Nanobody variants against a MOSC domain-containing protein

An arginine on a β-strand stood out at the binding site of this target, a MOSC domain-containing protein, because the other charged residues there were all acidic. The binder was a nanobody (VHH), and both chains are numbered sequentially, without an antibody scheme. All structures and outcomes here were computed, and none was checked by experiment.

Target sequence: MALNPDSPLGKLMATLPQTGQVTWIGVRPARDVAMLEVDAAQATTGIGLVGDRYKGGSGKRGITLLQAEHLPVIAALAGQAALAPATLRRNLVVVGIPLIALKGRRFRIGEVELEGTDPCDPCSRMEEALGPGGYNAMRGHGGLCARILRGGVLRIGDTVQAL

Starting nanobody: QLQLQESGPGLVKPSETLSLTCTVSGGSDKYILALVGWIRQPPGKGLEWIGHIFSNGRPSYNPSLENRVTISVDTSKNQFSLKLSSVTAADTAVYYCARMRYIGYNEVGFHVRGQGTLVTVSS

In silico complex, binder last:
Amino acid sequence: MALNPDSPLGKLMATLPQTGQVTWIGVRPARDVAMLEVDAAQATTGIGLVGDRYKGGSGKRGITLLQAEHLPVIAALAGQAALAPATLRRNLVVVGIPLIALKGRRFRIGEVELEGTDPCDPCSRMEEALGPGGYNAMRGHGGLCARILRGGVLRIGDTVQAL
Amino acid sequence: QLQLQESGPGLVKPSETLSLTCTVSGGSDKYILALVGWIRQPPGKGLEWIGHIFSNGRPSYNPSLENRVTISVDTSKNQFSLKLSSVTAADTAVYYCARMRYIGYNEVGFHVRGQGTLVTVSS
């Protein structure tokens, strides 16, 4: 049953006055290689980021976003004082807008237009990165996958806004 | 290769406004001001983060200073600035401008900084 956008729940889910900001960008040059932190990245329509190893056919994971506010949550649950942005291997860290509200919704990062697709579930390798219980520490906080609808350059500081 | 240089008066009277400019050069693209900011080191003390600003003009300030601090960016001149109002002797410090990056949720580090400039607050 599709959610009625005029229902009380539909109106609540559609209410997104926040704007976000990109605070960190990284690309994964190859499997098992440390992320490369960059100040800007080229987003290719329907594909992914130039320099990132992911070239998935559907484009549903073309860009991965992490909720910055979840970093201390994941760290605390994993028994660590802090987590560096690169540890979770997401492309963008975004502060100030609840990424979960962008699932199934079009949004803009600077000039780049995207559609939120699925939650980015942690993989089993997170147990290695975060220690015992790390997979579960990240579960529910793994961020959002998105498809690139209109490419362009993503930059640190870019505004993230629902469309 | 990226270079940052502070400029401004080295002596400021109490109650006046400390004003510094940082000029950034040597970068290879227009993103050299992506995330920049100011740090200071009072005599005999550690480094204190003052604040930072993205090139789109959105700042973040140390809560202990936020009522007195303004950081601005001028991308056309590859410059950014610090104004700190109502200064006292406690504001005497070496001031550094820096290219910054987030190293955690609320934790900011720097990769490249200027040589620093001493600003003394005295009558």

That arginine was R155. In the starting model, the binder's Y31 in CDR1 lay against it and hydrogen-bonded to it, while K30 put a second positive charge nearby. In CDR2, F54 rested on the target's Q21, T23, I156 and G157. From CDR3, R99 and R101 formed salt bridges with the target's D39 and E37 respectively, Y102 lay on T23, and Y105 covered the helical residues A68, E69 and P72. Each step was compared with the baseline, the best design up to that point.

Step 1. R58N, in CDR2, made the modelled interaction stronger and entered the baseline. The arginine had rested against the target's Q21, whereas the asparagine only grazed Q21, G157 and T159. These lighter contacts did not explain the gain, though shedding a long, charged side chain with no salt bridge may have helped.

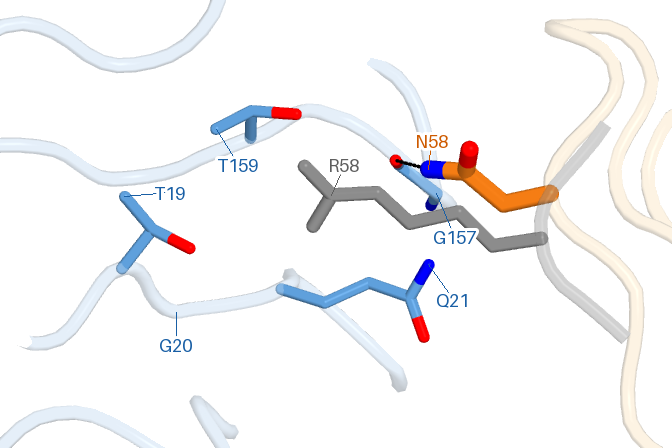
R58N near the target's Q21, G157 and T159, with the old side chain in gray, the new one in orange and target residues in blue. Here and below, any dashes link polar atoms that lie close in one sampled model; only those that persist from model to model count as bonds in the text.

Step 2. With A34R in CDR1, the modelled interaction became much weaker, and the edit was dropped. The alanine had nestled against the target's D39 and I156, but the variant had no reliable pose. An arginine could in principle pair with D39, so the likely problem was a lack of room.

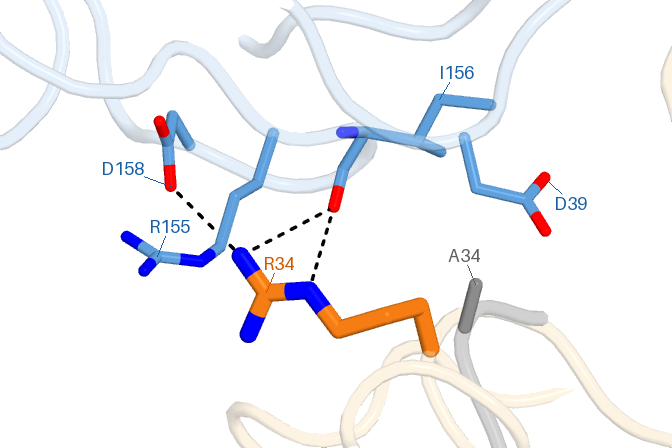
A34R with the target's D39, R155, I156 and D158.

Step 3. A34N, at the same position, weakened the predicted interaction, so alanine stayed. The asparagine only brushed the target's D39, R155 and I156. The binder's L35 gained contact with I156, but its F54 came away from T23, suggesting that even a modestly larger side chain shifted the fit.

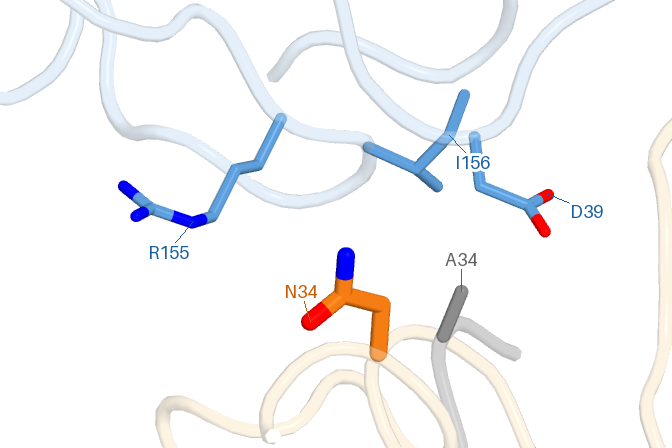
A34N beside the target's D39, R155 and I156.

Step 4. Y31W+Y102L, spanning CDR1 and CDR3, left the modelled interaction far weaker and was not kept. Y31 had engaged the target's A40 and R155, and Y102 its T23; afterwards the binder could not be placed with confidence. Tryptophan added bulk and removed a hydroxyl, while leucine removed an aromatic ring. Either edit, or both, could have been responsible.

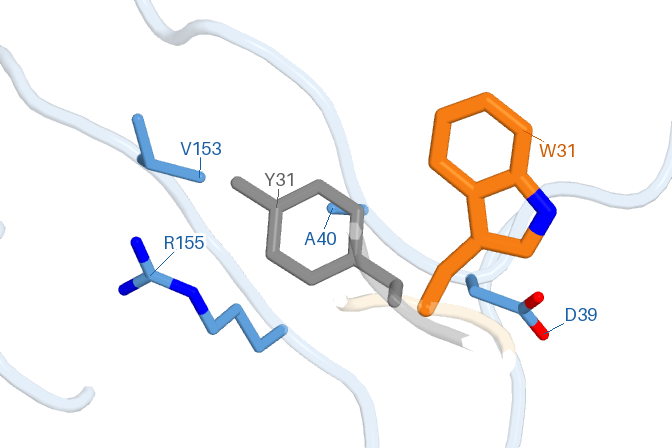
Y31W, laid onto the earlier design's pose, with the target's D39, A40, V153 and R155.

Step 5. After I103Y in CDR3, the modelled interaction was essentially unchanged, and the baseline kept isoleucine. Both side chains merely skimmed the target's L83, A84 and P85, so the ring apparently found little to use there. The binder's Y105 picked up a contact with the target's V95, without evident benefit.

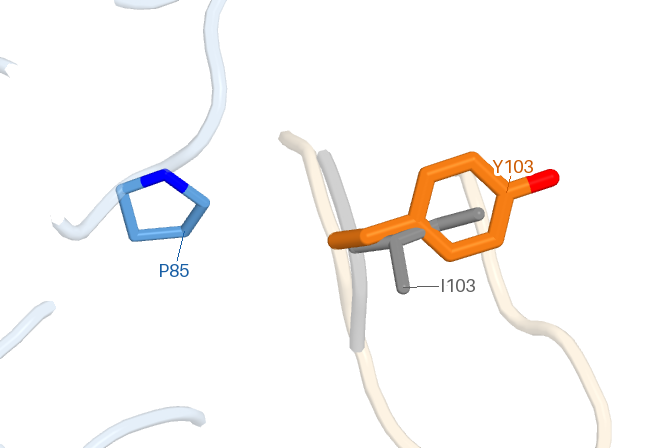
I103Y next to the target's P85.

Step 6. Y105V, also in CDR3, weakened the predicted interaction sharply and was discarded. The tyrosine had lain across the target's A68, E69 and P72, and with valine no dependable pose emerged. A short, branched side chain probably could not cover the helical surface as the broad ring had.

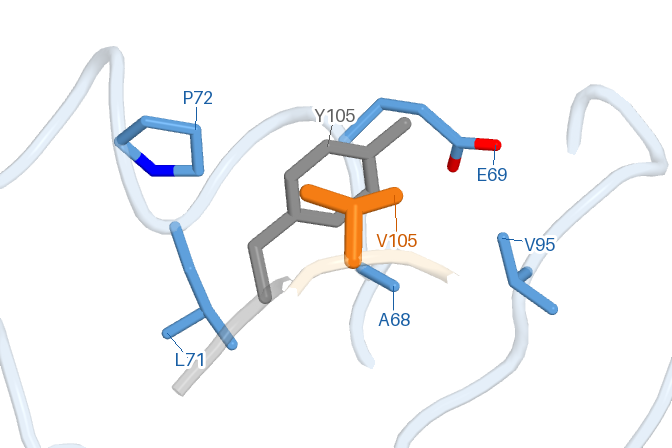
Y105V with the target's A68, E69, L71, P72 and V95.

Step 7. The CDR3 pair Y102Q+Y105L gave a much weaker modelled interaction, and both tyrosines stayed. Their rings had rested on the target's T23 and on the helix around E69; without them the pose was uncertain. This fitted a need for a ring at binder position 105, although the leucine's effect could not be separated from the glutamine's.

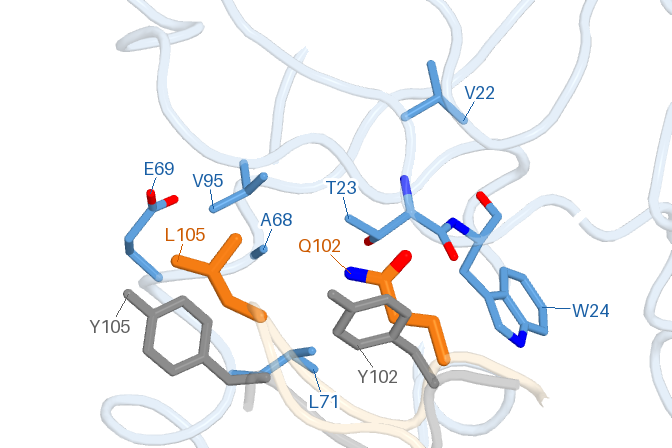
Y102Q+Y105L, laid onto the earlier design's pose, with target residues including T23, W24, A68 and E69.

Step 8. R99Y in CDR3 made the modelled interaction weaker and was set aside. The tyrosine still touched the target's D39 and hydrogen-bonded to it, but the salt bridge was gone. Elsewhere, the binder's Y31 lost its packing against A40 and R155 and its F54 left T23, while its I32 gained contact with R155. Both the missing charge and this rearrangement plausibly contributed.

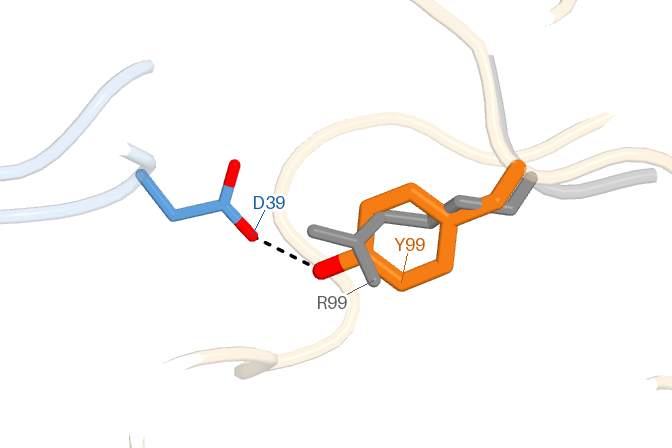
R99Y beside the target's D39.

Step 9. With I103W, the predicted interaction got weaker, so isoleucine remained. Tryptophan made the same glancing contacts with the target's L83, A84 and P85, and the binder's Y105 again reached V95. The contacts did not show why this ring fared worse than tyrosine.

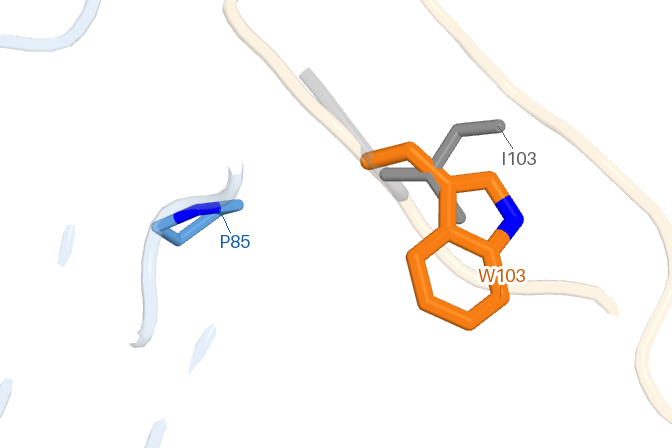
I103W next to the target's P85.

Step 10. S55D, in CDR2, strengthened the modelled interaction and joined R58N in the baseline. The serine had had no steady partner, whereas the aspartate formed a salt bridge with the target's R155. The gain most likely came from offering that arginine an opposite charge with little added bulk.

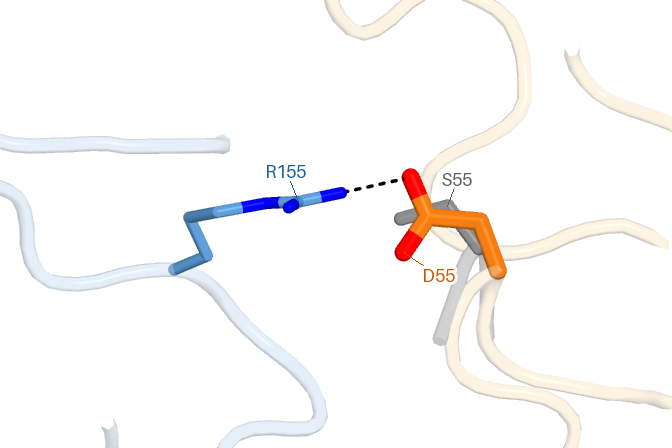
S55D with the target's R155.

Step 11. F54Y, next along CDR2, made the modelled interaction far weaker and was rejected. Phenylalanine had fitted among the target's Q21, T23, I156 and G157, but the tyrosine variant had no trustworthy pose. Since the two differ only by a hydroxyl, the site probably lacked either space or a hydrogen-bond partner at the ring's tip.

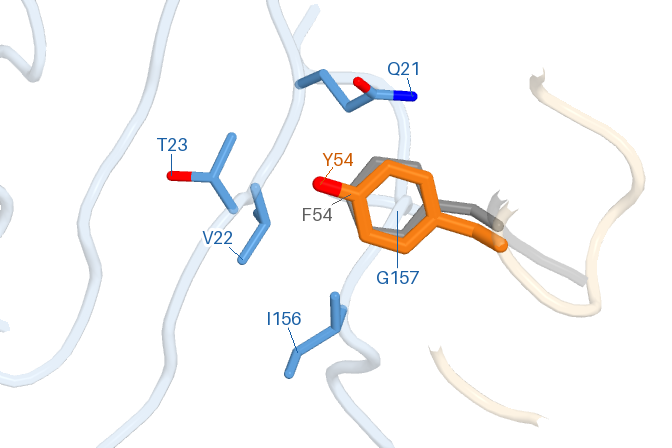
F54Y among the target's Q21, V22, T23, I156 and G157.

Step 12. D29T in CDR1 left the predicted interaction about as strong as before and was not carried forward. The aspartate had sat near the target's D39, a like charge, and the threonine made no consistent contact. Any repulsion it relieved was apparently minor.

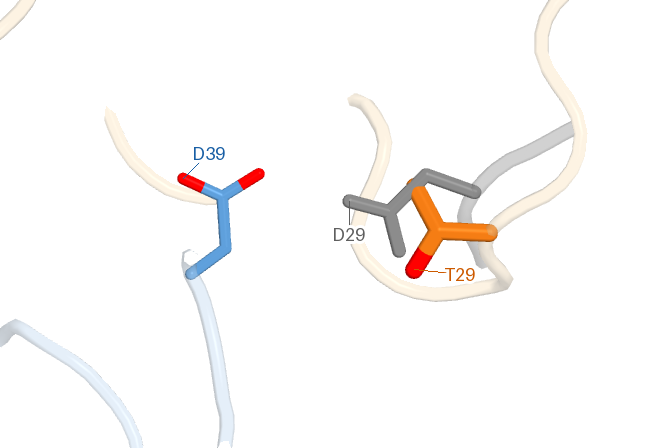
D29T near the target's D39.

Step 13. Y31N produced a weaker modelled interaction, and the baseline held. The tyrosine had lain against the target's A40 and R155; asparagine instead touched D39 and hydrogen-bonded to R155. The binder also lost the salt bridge from D55 to R155 and the contact of F54 with T23. The ring may therefore have helped hold the arginine where D55 could reach it.

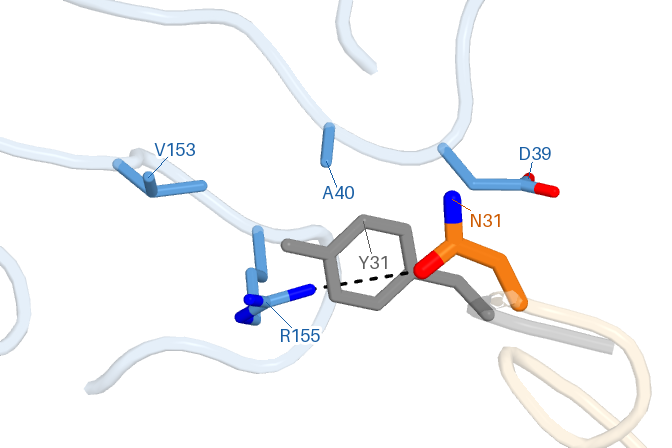
Y31N with the target's D39, A40, V153 and R155.

Step 14. A34N, now on a baseline carrying D55, made the modelled interaction much weaker and was again dropped. As in step 3, close packing against the target's D39 and I156 gave way to light contact, and the binder's F54 left T23. The contacts did not explain the larger penalty this time.

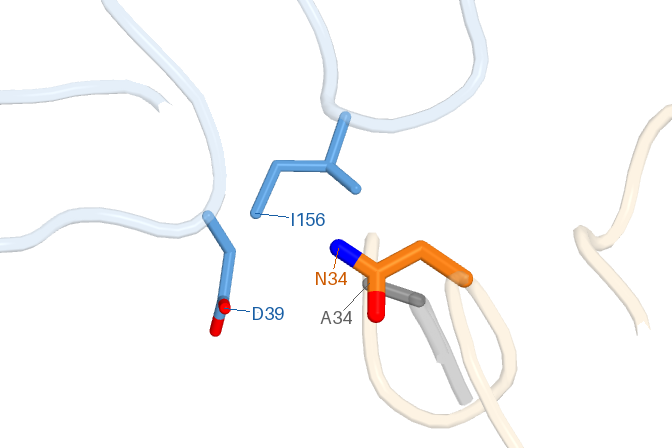
A34N beside the target's D39 and I156.

Step 15. With N56L+H111R, in CDR2 and CDR3, the modelled interaction grew stronger, and both edits entered the baseline. Leucine traded a hydrogen bond to the backbone of the target's G157 for packing against R155, G157 and D158. The histidine had only grazed the target's E37, whereas the longer, positively charged arginine formed salt bridges with both E37 and D39. The binder's N58 also gained a hydrogen bond to Q21. Both edits made chemical sense, but neither was tested alone.

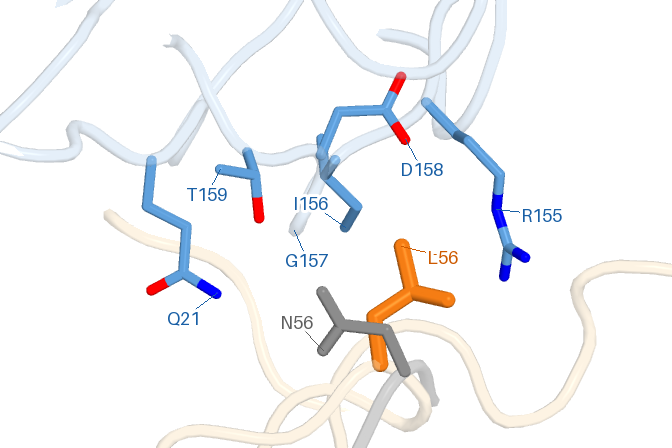
N56L with target residues including R155, G157 and D158.

Step 16. G57S in CDR2 greatly weakened the predicted interaction, so glycine was retained. It had scarcely touched the target's Q21, yet the serine variant could not be reliably positioned. Direct contacts offered no explanation; the loop may have needed a backbone conformation that glycine adopts more easily.

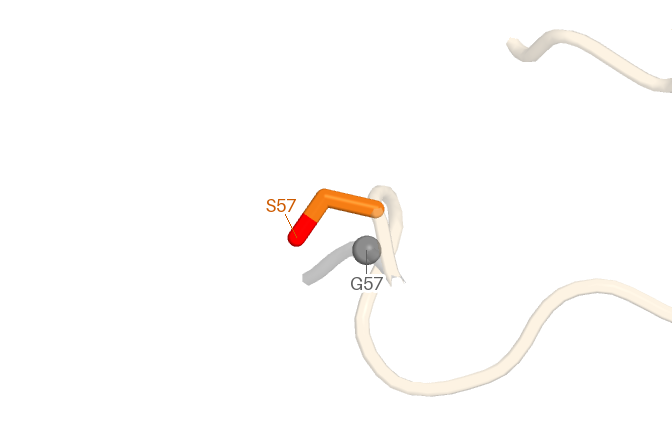
G57S, laid onto the earlier design's pose, with no target residue close enough to be drawn.

Step 17. After D55Y, the modelled interaction was far weaker, and the aspartate stayed. The edit removed the charge that had paired with the target's R155, and no convincing pose remained. Serine had been tolerated here without that salt bridge, so the ring's bulk probably added to the damage.

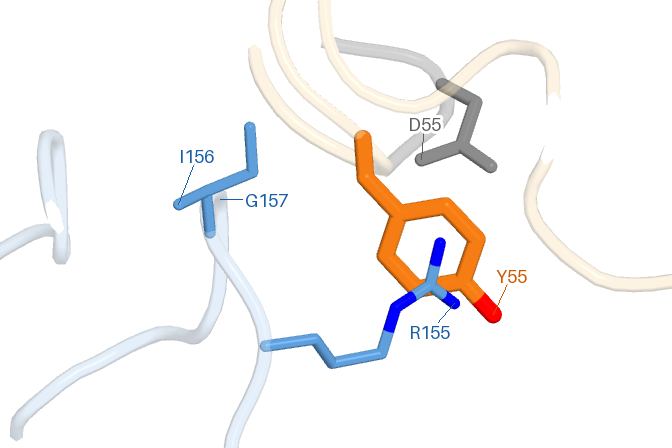
D55Y, laid onto the earlier design's pose, with the target's R155, I156 and G157.

The best design overall was the baseline from step 15, carrying S55D+N56L+R58N+H111R. Its interface was predicted with confidence, and its modelled interaction was much stronger than that of the starting nanobody.

Final nanobody: QLQLQESGPGLVKPSETLSLTCTVSGGSDKYILALVGWIRQPPGKGLEWIGHIFDLGNPSYNPSLENRVTISVDTSKNQFSLKLSSVTAADTAVYYCARMRYIGYNEVGFRVRGQGTLVTVSS

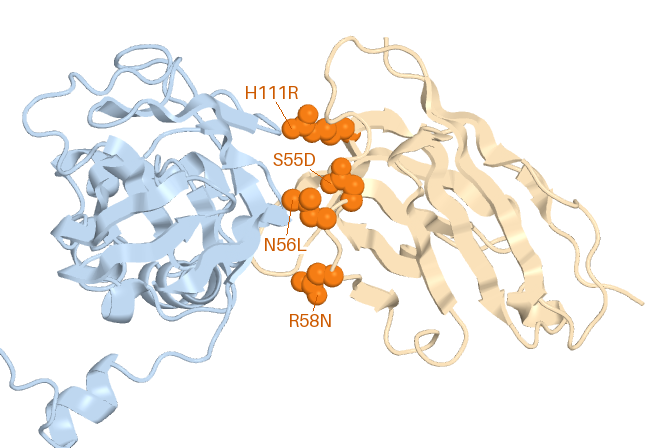
The whole final complex, with the target in pale blue, the binder in pale orange and the side chains that differ from the start as orange spheres.

Taken together, the predictions favored a binder that matched both charged parts of this site. The target's E37 and D39 were met by arginines at binder positions 99, 101 and 111, and its R155 by a short acid at 55, a tyrosine at 31 and a leucine at 56. The evidence for 56 and 111 came only as a pair, and 101 was never varied. Aromatic packing was best supplied by the binder's phenylalanine at 54 and tyrosine at 105, with the tyrosine at 102 in contact but never tested alone.

The predictions also favored keeping the binder compact, with alanine at 34, glycine at 57 and asparagine over arginine at 58. They argued against a hydroxyl on the ring at 54, a bulky ring at 55, and replacing the charge at 99 or the rings at 31 and 105. Larger rings at 103 and removal of the acid at 29 brought no predicted gain.